# Fitting an antibody to the acidic tail of toxin HicA

How do you grip a site crowded with carboxylates? Toxin HicA from Eubacteriales ends in a helix and a loop rich in aspartate and glutamate, next to a small hydrophobic patch. Acidic side chains are comfortable in water, so a binder has to compensate for whatever solvent it takes away from them.

The target sequence is: MSTFIKFLLRLCRGPISNDISFDDMSRFLKSIGCSMRKKSGGSHRHFKHPDYEKTITLMENTAIRRYQINDVRELLEHLDMCPEEEE

The starting antibody Fv is: VH: QVQLVQSGGEVKKPGASVKVSCKASGYIYALLNISWVRQAPGQGLEWMGWIDPIRDETKYAQKVQGRVSMTIDTHTSTANMELRSLRSDDTAVYYCAKELRPYDSSGKRIYTVVWGQGTTVTVSS VL: DVVMTQSPLSLPVTLGQPASISCRSSQSVVPSKRFLGLSWFQQRPGQSPRRLIYKHSNRDSGVPDRFSGSGSGTDFTLKISRVEAEDVGVYYCMQQSQFPFTFGGGTKVEIK

Predicted structure:
Amino acid sequence: MSTFIKFLLRLCRGPISNDISFDDMSRFLKSIGCSMRKKSGGSHRHFKHPDYEKTITLMENTAIRRYQINDVRELLEHLDMCPEEEE
Amino acid sequence: QVQLVQSGGEVKKPGASVKVSCKASGYIYALLNISWVRQAPGQGLEWMGWIDPIRDETKYAQKVQGRVSMTIDTHTSTANMELRSLRSDDTAVYYCAKELRPYDSSGKRIYTVVWGQGTTVTVSS
Amino acid sequence: DVVMTQSPLSLPVTLGQPASISCRSSQSVVPSKRFLGLSWFQQRPGQSPRRLIYKHSNRDSGVPDRFSGSGSGTDFTLKISRVEAEDVGVYYCMQQSQFPFTFGGGTKVEIK
């Protein structure tokens, strides 16, 4: 199983953990087509996907928060990248 | 948005192998869970198999079990179906297909299937 | 393997009239969270297949409402309420309840 698939599965299902780094999430979001912008001051980073109307905002150099994981999960569901739940 | 573009037609001799490729355009990982279907001339549709890399699962129709391999290359956004030990009754159009389950603007889940254009494989002596 | 038997094999119809296609399975076909159960496909001459119905009775995106699916267990029906010229082609049922997934033999719809 590829590192990408394992990371995707963590985001789509299972318990939300606090050990996902900004660098890992940023790399993942870029790999699925997001672009990153540094318009905000400080540590804010904005990720935009061409087929999704909402912007994902993350904080550089901090662990990804639960609500941010949920925001990414919503993006993945919109892109049809999460498998159905098993029986 | 998502399109599946297949490799060109091929002519093979019995006993040879063929690899049919299916490249996704649009989202690089639209190939998660790909089905392969073939159709011999003048015949019906035949399900060949499915690959689901998320579940690490590959399933093949019994008729081709042991002769077929299905893989996905995420670097090239390409699904491949290889059929070995070709016989004349493997002559067919081969399709890849991907089910999509997006949400519409009202939040309702909708269902659709994207098909490749088909790849003609001819096995003749 | 689950055997899917369609009838009729050939169905000549008059434009504007209804058409009905039967599909029977050798084992019960039931949808689940993971598998769609019974689907119907259309293949127009020279084209890739197109799914019309999933989970027995749900229409795919963009499929006209003149197409309807019904049935459960082992007996399924696809109906076209008013056949149009563009409906010419071959129709297939497919079970997605257990591996390997299997198609019916097809029903050729022709305009008289």

Binder residues carry a VH or VL label, and unlabelled residues belong to HicA. Numbering runs sequentially along each chain and follows no antibody scheme. All structures and outcomes here come from computation, and none from experiment. Each variant is built on and compared with the working design, meaning the best one so far.

## VH Ile54Glu + VH Arg101Lys

This pair of mutations is predicted to weaken binding. In the starting design, VH Ile54 rests against Leu9 and Pro83, while VH Arg101 gives Asp80 a backbone hydrogen bond and forms a salt bridge with Glu84. The variant cannot be placed reliably, so its contacts are unknown. A carboxylate plausibly suits the hydrophobic patch poorly, but this variant alone cannot separate the two mutations.

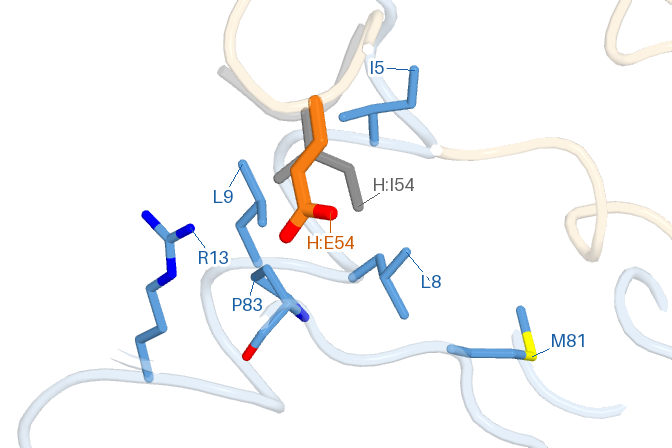
VH Ile54Glu, with the old side chain in gray, the new one in orange, and target residues including Leu9, Met81 and Pro83 in blue. Each close-up shows one of several predicted models, with close polar atoms joined by dashes; the description keeps to bonds found in a majority of the models.

## VH Arg101Lys

On its own, VH Arg101Lys is predicted to be harmless, though no help. Lysine gives up the Glu84 salt bridge and the backbone hydrogen bond, but pairs with Asp80 instead. That apparently even trade points to VH Ile54Glu as the likelier problem in the previous variant. The starting design stays.

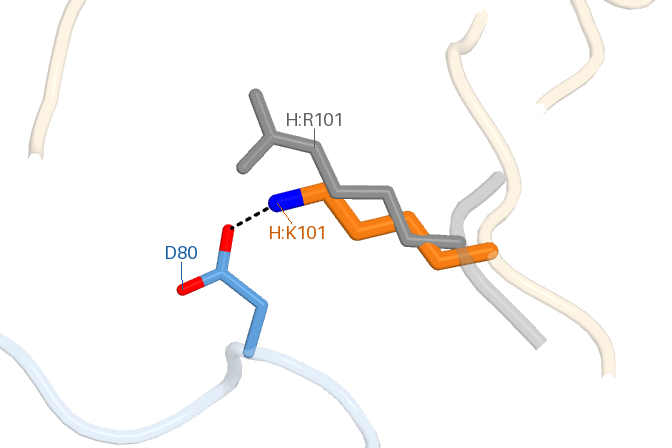
VH Arg101Lys beside Asp80, with the old binder overlaid on the new pose.

## VH Tyr27Val + VH Pro102Arg

Computed binding holds about level with these mutations, and neither is kept. VH Tyr27 lies against His49, whereas the smaller valine only grazes Ile32, Gly33 and His49. VH Pro102 has little contact with His78 and Asp80, and its arginine replacement reaches Asp51 for a salt bridge. A loss and a gain may be cancelling, or both may be minor.

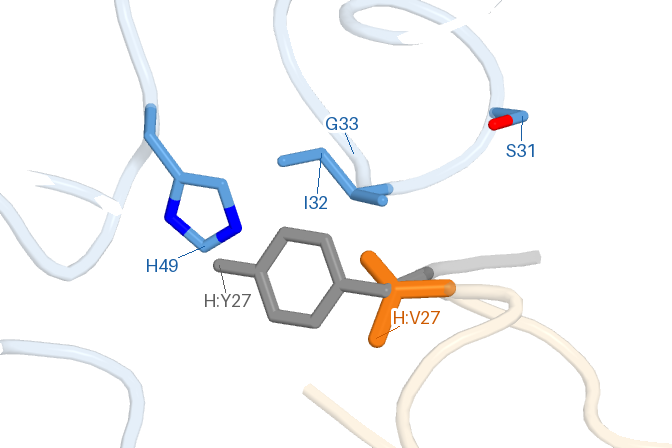
VH Tyr27Val near Ile32, Gly33 and His49, with the old binder overlaid on the new pose.

## VH Leu32Arg + VH Tyr103Asn

Together, these mutations are predicted to strengthen binding, and both enter the working design. VH Leu32 only brushes Ile5, Leu8 and Met81. Arginine there forms salt bridges with Asp80 and Glu84 and a hydrogen bond to the Cys82 backbone.

VH Tyr103 leans on Glu77 and His78. The asparagine stays against Glu77 and uses its backbone to hydrogen-bond to both residues. Better polar complementarity is a reasonable explanation, but the pose also shifts, and neither mutation can take the credit alone.

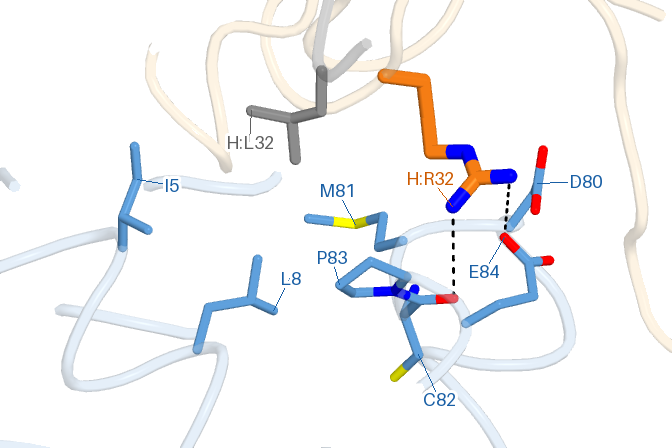
VH Leu32Arg among target residues including Asp80, Met81, Cys82 and Glu84.

## VH Leu100Ser

Computed binding goes up with VH Leu100Ser, which is carried forward. Both side chains merely skim Asp80, so the direct contact explains little. Elsewhere, VH Tyr29 gains packing against Ile32, and VH Ile54 against Leu8 and Met81, while VH Arg32 loses its bonds to Cys82 and Glu84. The smaller residue may let neighbouring loops settle onto the hydrophobic patch.

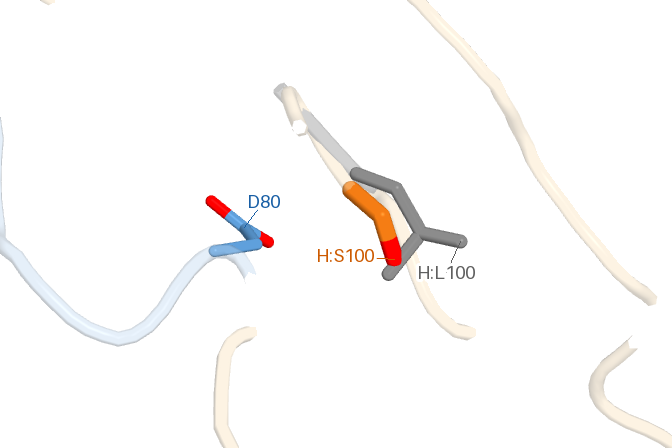
VH Leu100Ser next to Asp80.

## VH Ile54Tyr

Tyrosine at VH position 54 is predicted to diminish binding. Isoleucine fits against Leu8, Met81 and Pro83. The ring spreads over Ile5, Leu8, Leu9 and Pro83 and hydrogen-bonds to the Met81 backbone, but VH Arg55 loses its packing on Pro83. Despite further new contacts around Asp80 and Cys82, the patch seems to prefer a compact aliphatic group, and isoleucine stays.

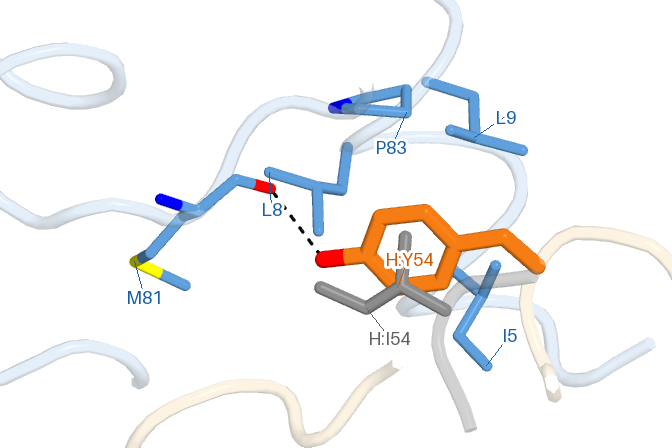
VH Ile54Tyr with Ile5, Leu8, Leu9, Met81 and Pro83.

## VH Pro53Val

This mutation is predicted to be harmful and is dropped. Neither proline nor valine makes more than glancing contact with Ile5. However, the adjacent VH Ile54 comes off Met81, even as VH Pro102 moves against Asp80. Proline restricts the backbone, so it may hold CDR-H2 in a shape that presents its neighbour well.

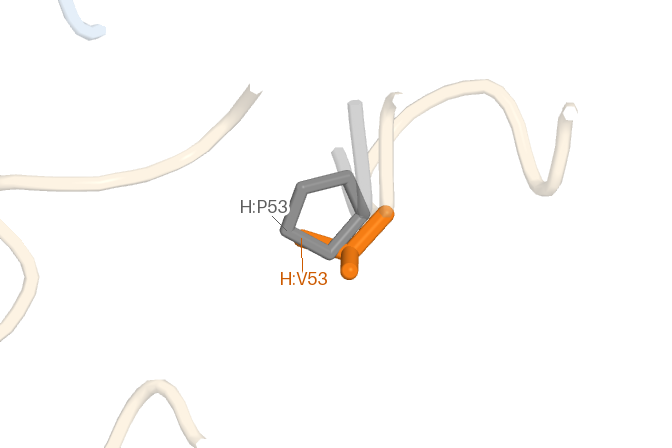
VH Pro53Val, with no target residue close enough to draw.

## VH Arg55Asp

Computed binding goes down sharply with VH Arg55Asp. The arginine lies along Pro83, hydrogen-bonds to the Glu84 backbone and pairs with Glu86. Aspartate keeps no stable contact, the pose shifts, and VH Tyr29 and VH Ile54 lose hydrophobic packing. A short, negative side chain probably both fails to reach the acidic tail and repels it. Arginine is retained.

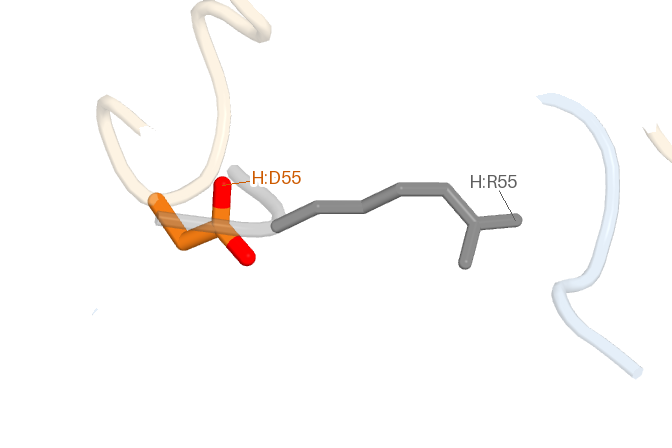
VH Arg55Asp, with the old binder overlaid on the new pose and no target residue near enough to draw.

## VH Asn33Val

Valine here is predicted to weaken binding greatly, so it is rejected. VH Asn33 only grazes Asp80, and valine has no persistent contact, a difference too small to explain the result. The damage may be indirect: VH Ile54 leaves Leu8 and Met81, and VH Arg55 leaves Pro83. Asparagine could be supporting the arrangement of the loops.

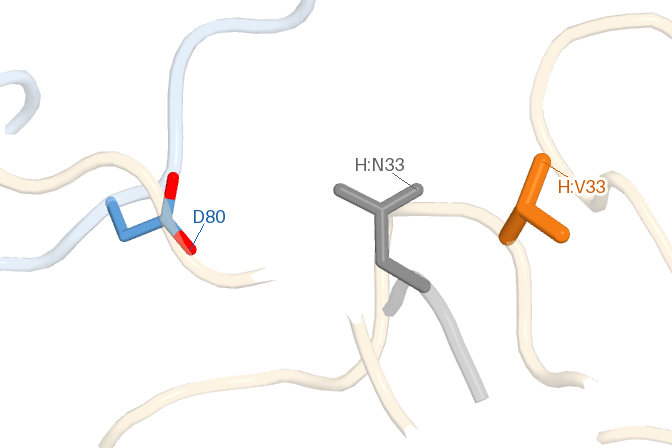
VH Asn33Val near Asp80.

## VL Arg34Trp

Computed binding falls with this CDR-L1 mutation, and the working design is unchanged. VL Arg34 sits at the fringe of Glu84 and Glu86. Tryptophan settles against Glu84, but VH Arg32 and VH Arg55 both lose packing on Pro83. Replacing a positive charge with a bulky ring is probably a poor trade beside these glutamates.

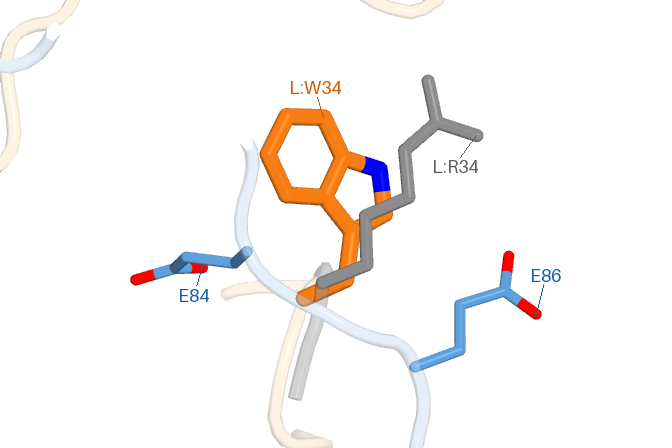
VL Arg34Trp beside Glu84 and Glu86.

## VH Ser100Met

VH Ser100Met is predicted to diminish binding, so serine remains. Either residue has only marginal contact with Asp80. With methionine, though, VH Arg32 loses its Asp80 salt bridge and VH Ile54 loses contact with Met81. As with the original leucine, a large nonpolar side chain here seems to disturb contacts made by other residues.

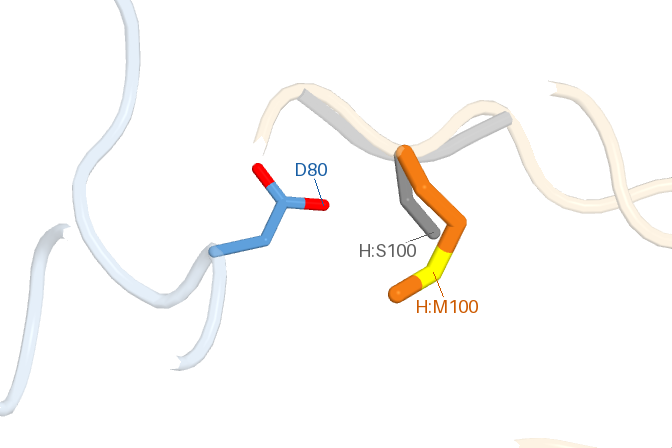
VH Ser100Met next to Asp80.

## VH Pro102Tyr

This CDR-H3 mutation is predicted to boost binding and joins the working design. Proline hardly reaches Glu77, His78 and Asp80, whereas tyrosine rests against His78 and Asp80, plausibly covering the end of the helix with its broad ring. VL Ser32 also gains contact with Glu87. VH Glu57 ends up near Glu86, a like-charge approach that is apparently outweighed.

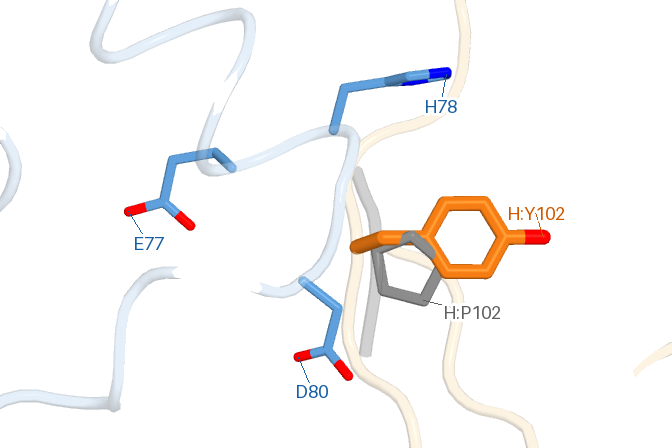
VH Pro102Tyr with Glu77, His78 and Asp80.

## VH Tyr102Leu

Leucine at the same position is predicted to weaken binding. It preserves the contact with Asp80 but not with His78, and VH Arg109 loses its salt bridge to Glu77. VH Glu57 no longer crowds Glu86, yet that does not rescue the variant. Tyrosine stays, and its reach to His78 looks like part of its value.

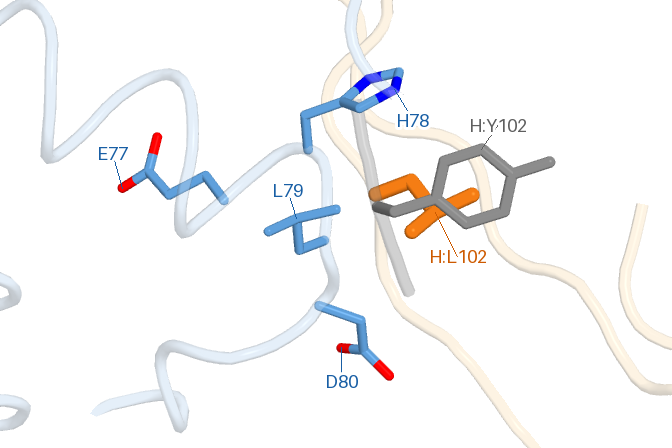
VH Tyr102Leu with Glu77, His78, Leu79 and Asp80.

## VH Ser100Lys

Computed binding is essentially unchanged by VH Ser100Lys, which is not adopted. In the current working design, VH Ser100 hydrogen-bonds to Asp80. Lysine only brushes that residue, and the backbone bond from VH Arg101 to Asp80 also disappears. Positive charge near an acidic surface may offset those losses. Since lysine is long, size alone cannot explain why leucine and methionine fare worse.

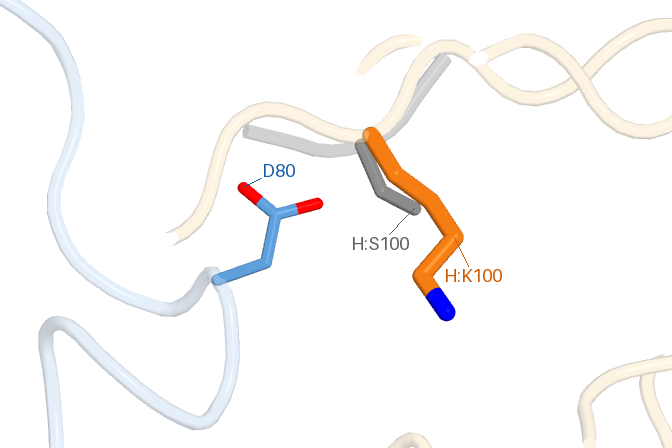
VH Ser100Lys next to Asp80.

## VL Arg34Gly

Glycine at this position is predicted to be very harmful and is discarded. VL Arg34 now forms a salt bridge with Glu86 in the working design, and glycine offers no lasting contact. VL Ser32 and VL Lys33 also lose interactions with Glu87, and VH Arg55 loses its bond to the Glu84 backbone. Lost charge and a more flexible CDR-L1 could both contribute.

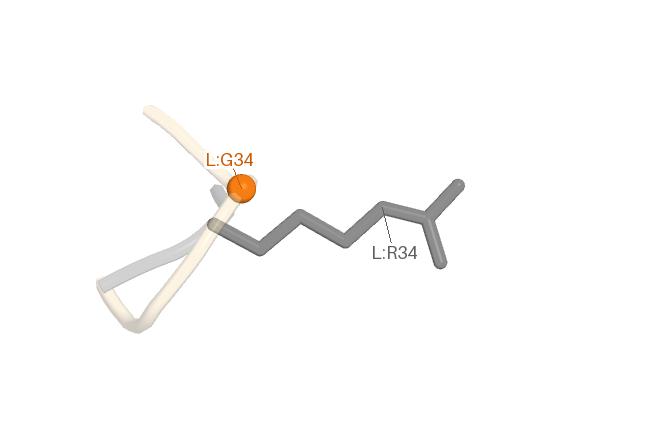
VL Arg34Gly, with the old binder overlaid on the new pose and no target residue within drawing range.

## VL Arg34Lys

VL Arg34Lys is predicted to be neutral, so arginine stays. Lysine maintains the Glu86 salt bridge and lies against that residue, although VH Tyr29 loses contact with Met81. Taken with tryptophan and glycine, this suggests that the position needs a positive charge on a long side chain, which either basic residue can supply.

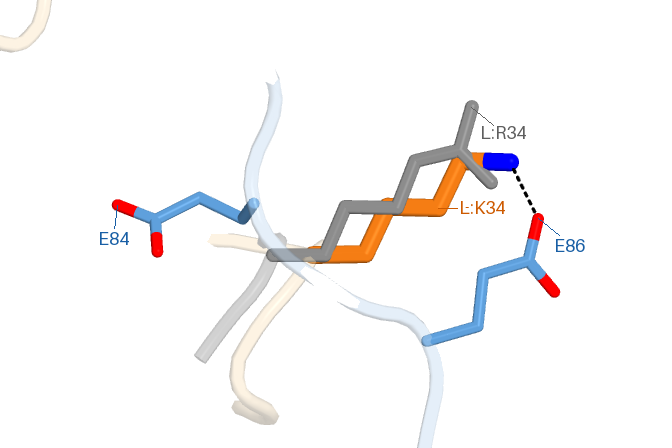
VL Arg34Lys beside Glu84 and Glu86.

## The resulting design and what HicA wants

The best design carries VH Leu32Arg + VH Leu100Ser + VH Pro102Tyr + VH Tyr103Asn. Its predicted binding is far stronger than that of the starting design, although the modelled interface is only moderately confident.

Its sequence is: VH: QVQLVQSGGEVKKPGASVKVSCKASGYIYALRNISWVRQAPGQGLEWMGWIDPIRDETKYAQKVQGRVSMTIDTHTSTANMELRSLRSDDTAVYYCAKESRYNDSSGKRIYTVVWGQGTTVTVSS VL: DVVMTQSPLSLPVTLGQPASISCRSSQSVVPSKRFLGLSWFQQRPGQSPRRLIYKHSNRDSGVPDRFSGSGSGTDFTLKISRVEAEDVGVYYCMQQSQFPFTFGGGTKVEIK

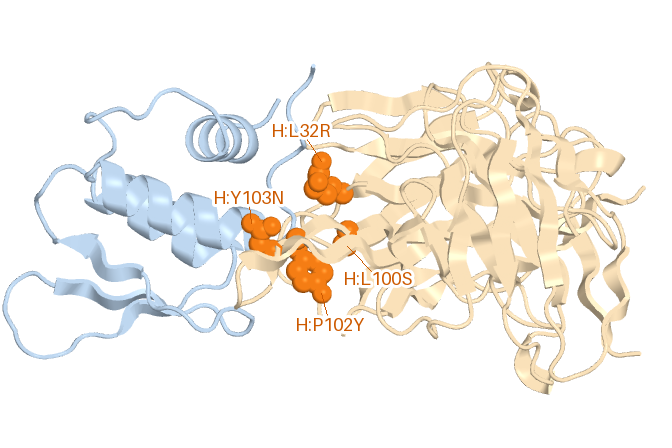
The whole final complex, with the target in pale blue, the binder in pale orange, and side chains that differ from the start as orange spheres.

The predictions favor long, positively charged side chains along the acidic stretch. VH Arg32 and VH Lys98 pair with Asp80, VH Arg101 with Glu84, VH Arg109 with Glu77 and Glu84, and VH Arg55 and VL Arg34 with Glu86. Lysine serves about as well as arginine at VH 101 and VL 34.

Around those charges, the models favor a compact hydrophobic residue at VH 54 against Leu8, Met81 and Pro83, with VH Tyr29 covering Ile32 and Met81. At the end of the helix, they favor an aromatic ring at VH 102 and a polar or basic residue at VH 100. VH Asn103 adds backbone hydrogen bonds there, though its mutation is never tested alone.

The changes to avoid, by these predictions, are an acid at VH 55 and probably VH 54, a bulky ring at VH 54, a large nonpolar residue at VH 100, and loss of the charge at VL 34. VH Asn33 and VH Pro53 are also worth keeping: they scarcely meet the target, yet valine at either position lowers computed binding.